The target was NHP2-like protein 1, with the sequence: MTEADVNPKAYPLADAHLTKKLLDLVQQSCNYKQLRKGANEATKTLNRGISEFIVMAADAEPLEIILHLPLLCEDKNVPYVFVRSKQALGRACGASRPVIACSVTIKEGSQLKQQIQSIQQSIERLLV

The starting nanobody, numbered sequentially along its chain, was: QLQLVESGGGLVQAGGSLRLSCTASGSYDVAGWFRQGPGKEREFVAVIVGAGDSTYYVDSVKGRFTISRDNAKNTLYLQMNSLKSEDTAVYYCAAVKLTRPPRHYWGKGTRVTVSS

Modelled complex:
Amino acid sequence: MTEADVNPKAYPLADAHLTKKLLDLVQQSCNYKQLRKGANEATKTLNRGISEFIVMAADAEPLEIILHLPLLCEDKNVPYVFVRSKQALGRACGASRPVIACSVTIKEGSQLKQQIQSIQQSIERLLV
Amino acid sequence: QLQLVESGGGLVQAGGSLRLSCTASGSYDVAGWFRQGPGKEREFVAVIVGAGDSTYYVDSVKGRFTISRDNAKNTLYLQMNSLKSEDTAVYYCAAVKLTRPPRHYWGKGTRVTVSS
């Protein structure tokens, strides 16, 4: 699968390797109560300054319903990235329905700190 | 380079109304309003996305503020009703062109003061 099959406005797009790491970390974040799912919830975490990074789905229909999130992320200096599938993101979030956006949140003493930092660095390299 | 010019700020009594305008010198994909109150960090207020009229608001302004646009005038509006003292801030217009990477643009801001 290539980026040519994805809406060009879904930038940056994670490759297959990064996608697997992202979805695994999202699932763990859900298990550790460090995840807010949904575009409205993600927006709230950004405005409150409690977001570590944002994951969005490139196949959201229409994509425009989440495109305010890159603007907010840039304003708050929060890494953000798209994965290809809202179904896969929904499964990682522990949801019965597709999820088009989610926020991994800040938690003091998080057991996930190293993985979160590694993912943030990977996302930041894509945004250059 | 896209330029954004805000207008319509001023002094208004609590409970009053004010309409902010933001005129853009060119096209964009996403536009919105942010505000920065005294001693506070800039916060999201409202955004409007694409031709589909998707809008989002911070909870504190839902039901009181309305974001809209006039494509013929290339102008973004924020209608602010039932104003409260906590709405006192400099209001910034922001826009994004969804290139790769995206390009972000900010206005200089317009001051809104809500008095008791």
């Amino acid at each position: 699968m290539t980026e040519a099959d994805v809406n060009p406005k879904a930038y940056p797009l994670a490759d297959a390797h990064l996608t697997k790491k992202l979805l695994d970390l999202v699932q763990q974040s859900c298990n550790y109560k460090q995840l807010r799912k949904g575009a409205n919830e993600a927006t709230k975490t950004l405005n409150r300054g409690i977001s570590e990074f944002i994951v969005m789905a490139a196949d959201a229909e229409p994509l425009e319903i989440i495109l305010h999130l890159p603007l907010l992320c840039e304003d708050k200096n929060v890494p953000y990235v798209f994965v290809r599938s809202k179904q896969a993101l929904g499964r990682a979030c522990g949801a019965s329905r597709p999820v088009i956006a989610c926020s991994v949140t800040i938690k003091e003493g998080s057991q996930l700190k190293q993985q979160i930092q590694s993912i943030q660095q990977s996302i930041e390299r894509l945004l250059v | 380079q896209l330029q954004l010019v805000e207008s319509g700020g001023g002094l208004v009594q609590a409970g009053g109304s004010l309409r902010l305008s933001c005129t853009a010198s060119g096209s964009y994909d996403v536009a919105g309003w942010f505000r920065q109150g005294p001693g506070k960090e800039r916060e999201f207020v409202a955004v409007i996305v694409g031709a589909g009229d998707s809008t989002y608001y911070v909870d504190s302004v839902k039901g009181r503020f309305t974001i809209s646009r006039d494509n013929a005038k290339n102008t973004l509006y924020l209608q602010m009703n039932s104003l409260k003292s906590e709405d006192t801030a400099v209001y910034y217009c922001a826009a994004v062109k969804l290139t790769r990477p995206p390009r972000h643009y900010w206005g200089k801001g317009t001051r809104v003061t809500v008095s008791s």

All structures and binding effects described here were predicted by computation rather than measured.

The first trial made the edit D29Y in the nanobody's CDR1 loop, and predicted binding was far weaker. Asp29 had formed a salt bridge with target Lys9, which an uncharged tyrosine cannot do. The variant could not be placed reliably on the target, so lost charge and added bulk both remained possible causes. The starting design stayed as the parent sequence.

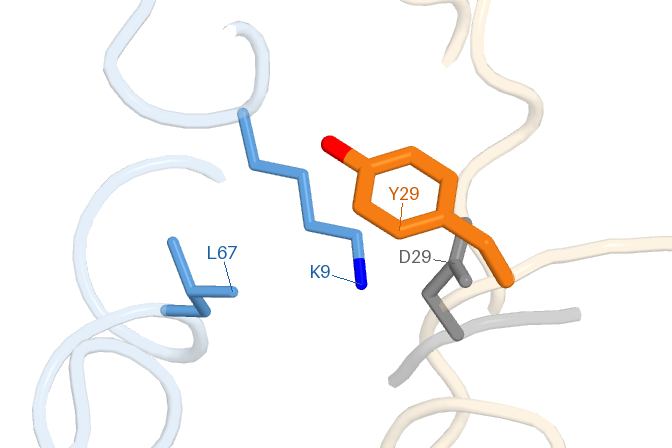
D29Y is shown with target Lys9 and Leu67, with the old side chain in gray, the new one in orange and target residues in blue. These views use one predicted model apiece and draw its polar contacts as dashes; some don't hold up in repeat predictions, and the text doesn't count them.

V49Y, in CDR2, weakened predicted binding. Val49 had rested against Glu64 and Leu67 in a helical stretch of the target. Tyrosine kept Glu64 but exchanged Leu67 for Ile65, while binder Phe44 gained a contact with target His68. The compact valine probably fitted beside Leu67 in a way the larger ring could not.

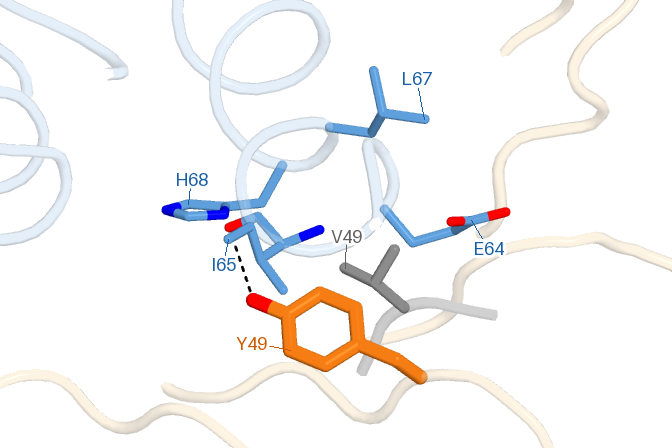
V49Y is shown with target Glu64, Ile65, Leu67 and His68.

In CDR3, R100I gave weaker computed binding than the parent sequence. Arg100 had made a salt bridge with target Glu3, a hydrogen bond to the backbone of Pro8 and a packing contact with Tyr11. Isoleucine retained only the packing, suggesting that at least one of the polar interactions mattered in this background.

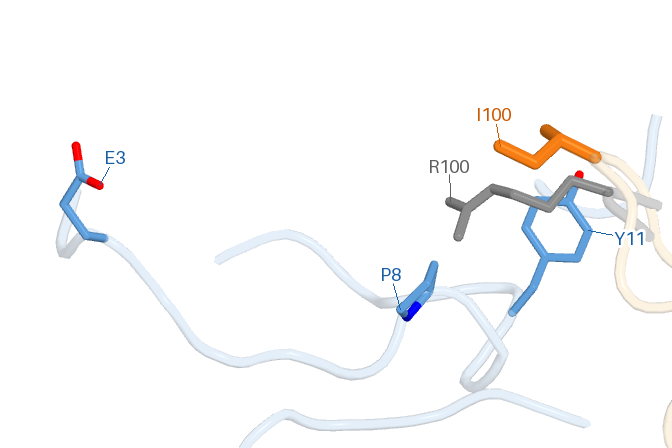
R100I is shown with target Glu3, Pro8 and Tyr11.

With S54I, in CDR2, predicted binding became far stronger. The small, polar serine had only grazed target Ile65, whereas isoleucine packed against both Ile65 and Glu64. Covering the hydrophobic side chain of Ile65 and the aliphatic part of Glu64 was the likely source of the gain. The edit entered the parent sequence.

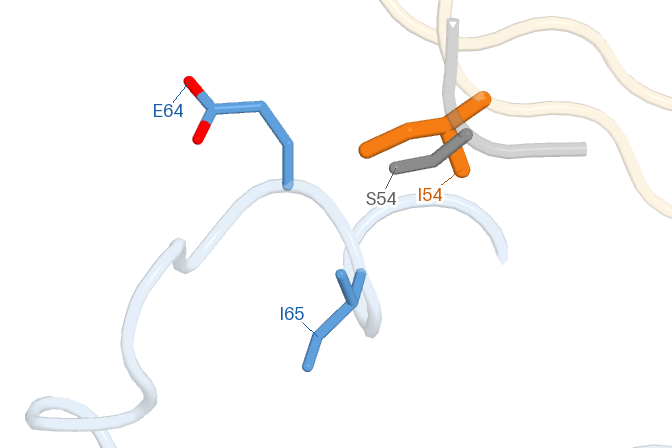
S54I is shown with target Glu64 and Ile65.

G50V, in the same loop, strengthened modelled binding and was carried forward. Neither glycine nor valine touched the target consistently, so direct contacts did not explain the result. Elsewhere, binder Glu41 gained a salt bridge with target Lys76, binder Glu43 a hydrogen bond with target Asn47, and binder Phe44 a contact with target Thr43. Valine may have restricted the loop and subtly altered how the nanobody was seated.

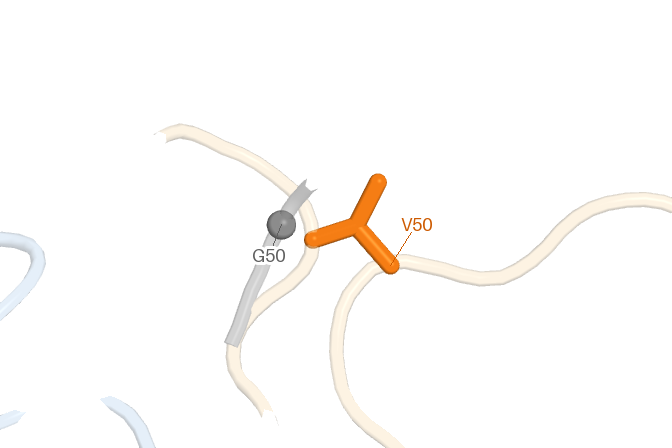
G50V is shown, with no target residue near enough to be drawn.

The next trial, V49R, left predicted binding far weaker. In the parent sequence, Val49 now lay against target Glu64, Leu67 and His68, but the arginine variant yielded no dependable arrangement of the complex. Although arginine could in principle pair with Glu64, this result and that of V49Y together suggested a site with little room for a large side chain.

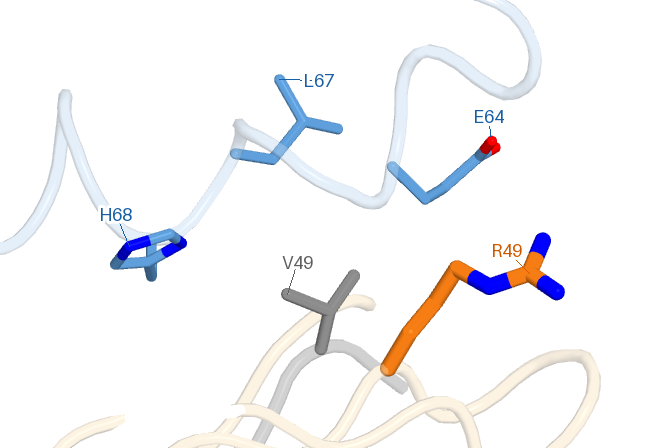
V49R is shown with target Glu64, Leu67 and His68.

H104F, near the end of CDR3, produced stronger predicted binding. Phenylalanine preserved the histidine's contacts with target Leu71 and Glu74 and added Pro70, while binder Ala94 also came to rest on Leu71. A less polar ring plausibly suited the hydrophobic patch that Pro70 and Leu71 present on the helix. Phe104 joined Val50 and Ile54 in the parent sequence.

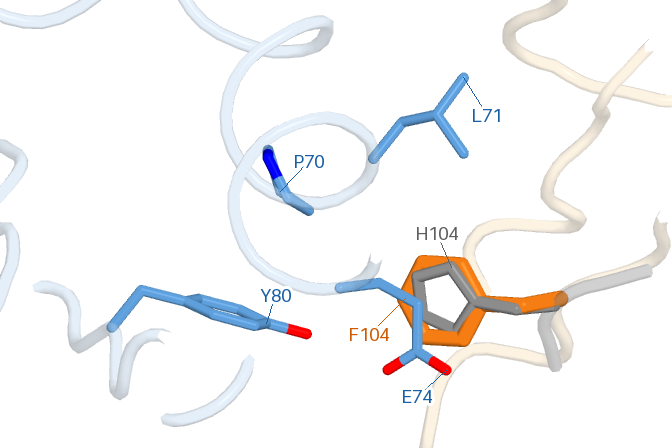
H104F is shown with target Pro70, Leu71, Glu74 and Tyr80.

I54Y left computed binding about the same. Like isoleucine, tyrosine covered target Glu64 and Ile65, and it also reached Pro62; binder Val47 gained a contact with target Leu71. Either sizeable side chain seemed able to supply the packing that serine had lacked, with no evident benefit from the longer reach. Ile54 was retained.

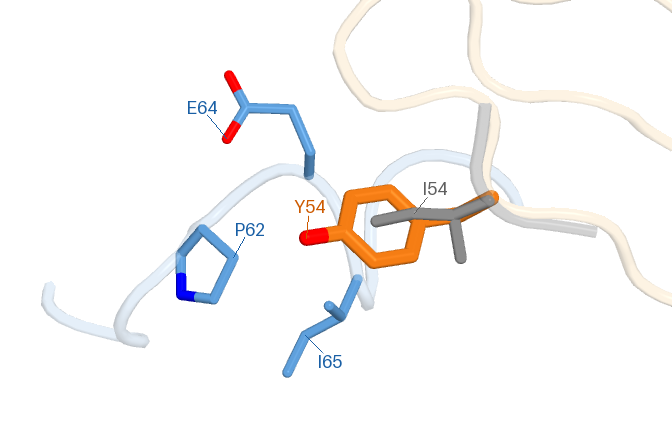
I54Y is shown with target Pro62, Glu64 and Ile65.

The CDR2 edit A51Y made no appreciable difference to predicted binding. Alanine and tyrosine both lay against target Glu64, and binder Phe34 picked up a contact with target Leu72. The ring was apparently accommodated without finding a new partner of its own, and the edit was not kept.

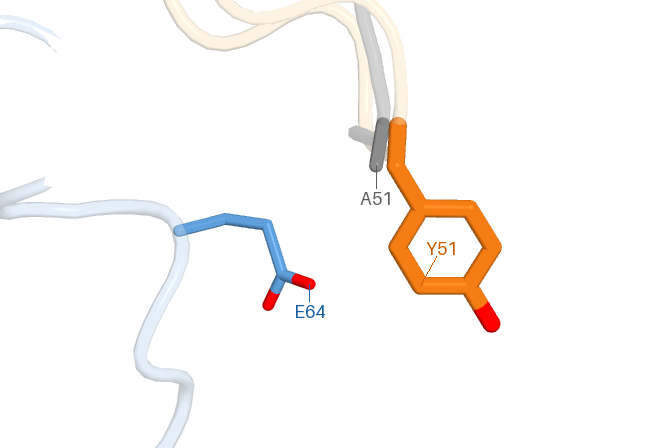
A51Y is shown with target Glu64.

At the same position, A51D gave modelled binding comparable to that of the parent sequence. Aspartate formed a salt bridge with target Lys9, but it still touched Glu64, bringing two negative charges close together. Attraction and repulsion may have roughly cancelled, and Ala51 remained.

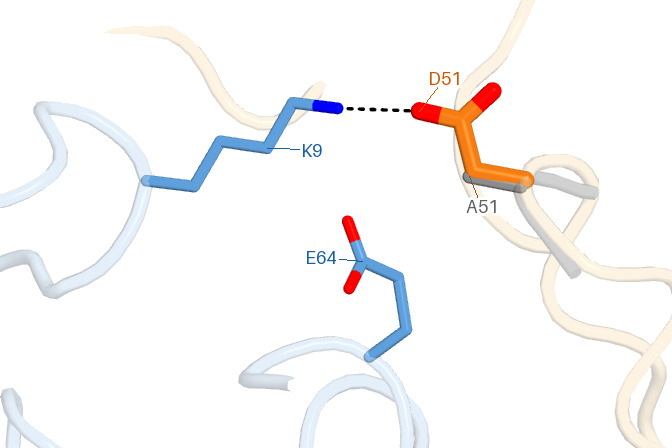
A51D is shown with target Lys9 and Glu64.

After R100K, predicted binding was essentially unchanged. In this parent sequence, Arg100 hydrogen-bonded to the backbone of target Pro8 and leaned on Tyr11, but no longer paired with Glu3. Lysine packed against both loop residues without the hydrogen bond, implying that the bond contributed little. Arginine was kept.

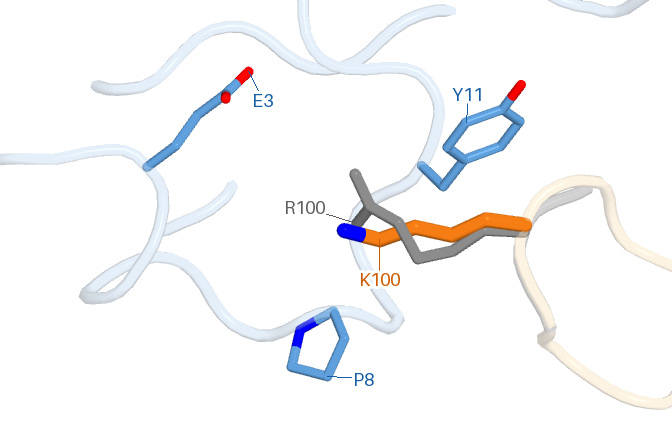
R100K is shown with target Glu3, Pro8 and Tyr11.

R100H was likewise neutral for computed binding and was not adopted. Histidine maintained both the hydrogen bond to the target's Pro8 backbone and the contact with Tyr11, although binder Pro101 lost its own contact with that tyrosine. A long, positively charged side chain therefore appeared unnecessary in this background.

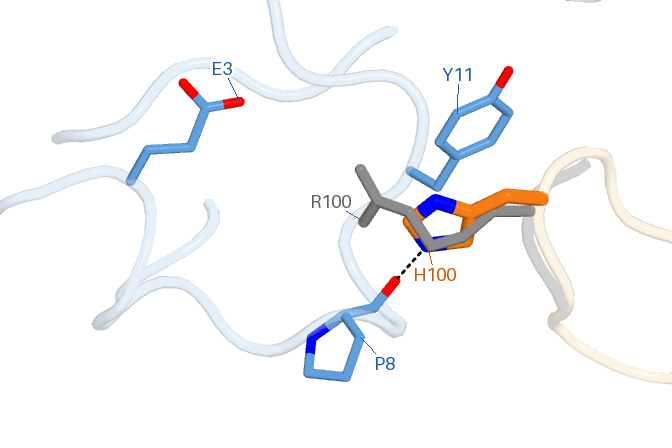
R100H is shown with target Glu3, Pro8 and Tyr11.

V47I, in the strand leading into CDR2, had little effect on predicted binding. Valine had touched target His68, and the slightly larger isoleucine extended to Leu71 and Leu72 as well. Binder Phe34 also met target Leu72, and binder Val96 met Leu71. Other binder residues already covered these leucines, perhaps leaving little to gain, and Val47 stayed.

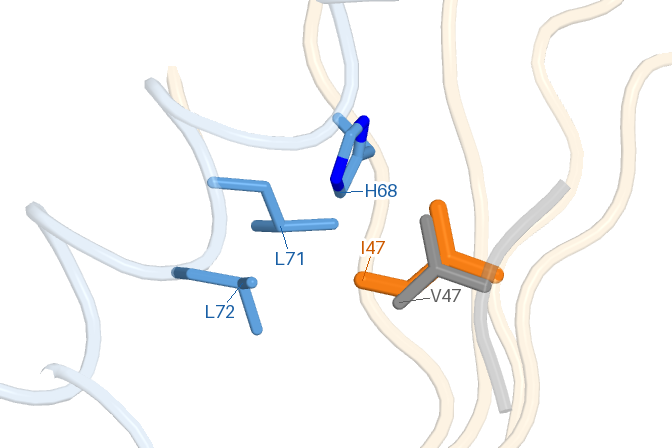
V47I is shown with target His68, Leu71 and Leu72.

With R100P, modelled binding held level, and the parent sequence was retained. Proline lost the hydrogen bond to target Pro8 and kept only the contact with Tyr11, just as isoleucine had. The earlier penalty for R100I may thus have reflected loss of the Glu3 salt bridge, which was by now already absent. Because the backgrounds differed, an effect specific to isoleucine could not be excluded.

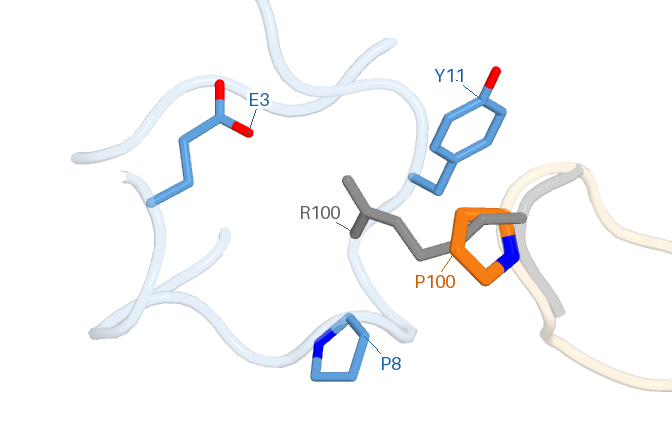
R100P is shown with target Glu3, Pro8 and Tyr11.

A51E made predicted binding neither clearly stronger nor weaker. Glutamate kept the alanine's contact with target Glu64 and, like aspartate, gained a salt bridge to Lys9 while placing like charges side by side. The longer side chain did not appear to escape that trade-off, and the edit was set aside.

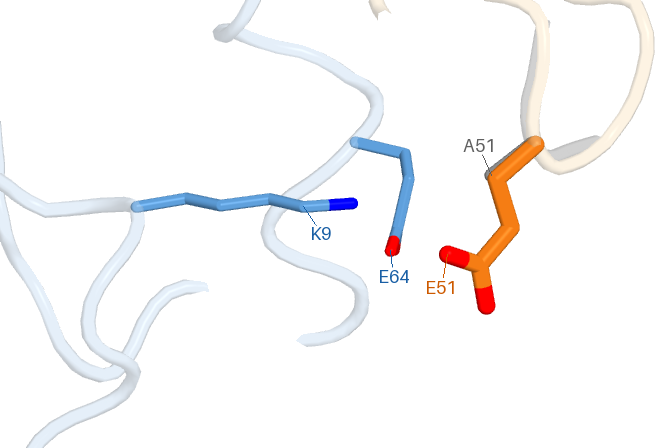
A51E is shown with target Lys9 and Glu64.

F104Y roughly matched the parent sequence in predicted binding. Tyrosine preserved the packing against target Pro70, Leu71 and Glu74 and added hydrogen bonds to the Pro70 backbone and to Tyr80, while binder Ala94 lost contact with Leu71. The new bonds may only have repaid the cost of removing water from the hydroxyl group. Phe104 was retained.

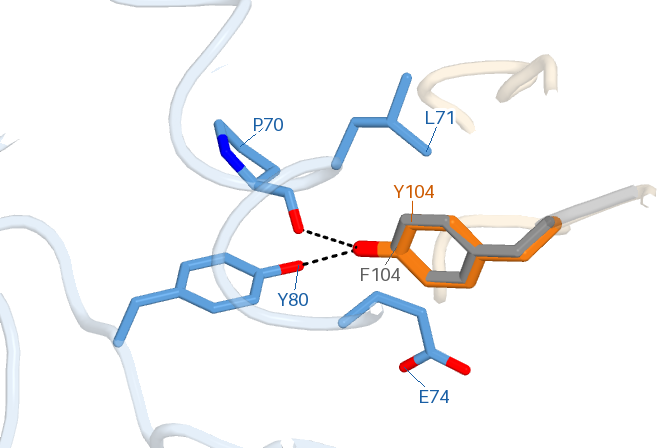
F104Y is shown with target Pro70, Leu71, Glu74 and Tyr80.

The best design overall carried G50V, S54I and H104F and was predicted to bind far more strongly than the starting nanobody, with a confidently modelled interface. Its sequence was: QLQLVESGGGLVQAGGSLRLSCTASGSYDVAGWFRQGPGKEREFVAVIVVAGDITYYVDSVKGRFTISRDNAKNTLYLQMNSLKSEDTAVYYCAAVKLTRPPRFYWGKGTRVTVSS

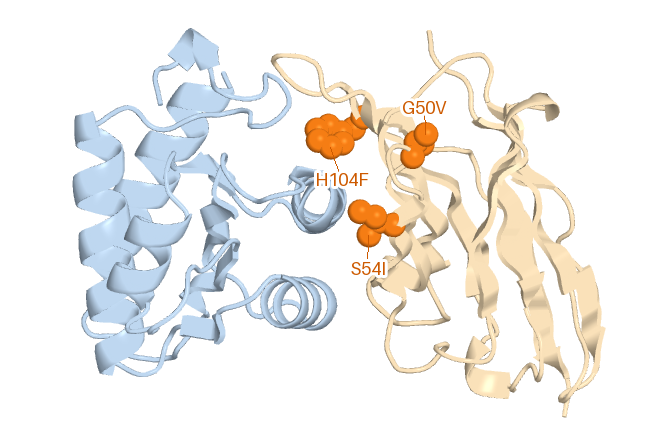
The whole final complex is shown with the target in pale blue, the binder in pale orange and the side chains that differ from the start as orange spheres.

Taken together, the predictions favored hydrophobic coverage of the target's helical surface from Glu64 to Glu74. This meant a substantial side chain, isoleucine or tyrosine, at binder position 54 against Ile65, and phenylalanine or tyrosine at 104 over Pro70 and Leu71. They also favored a compact valine at 49 beside Leu67, valine over glycine at 50, probably for indirect reasons, and aspartate at 29 opposite Lys9. Binder Phe34, Arg42, Phe44, Tyr56 and Trp106 supplied further contacts, although their importance was not tested.

The changes to avoid, according to the predictions, were large side chains at 49, tyrosine at 29, and isoleucine at 100 where arginine paired with target Glu3. Extra bulk at 47 or 51, an acidic residue next to target Glu64, and further hydrogen bonds at 104 were tolerated but brought no clear gain in predicted binding.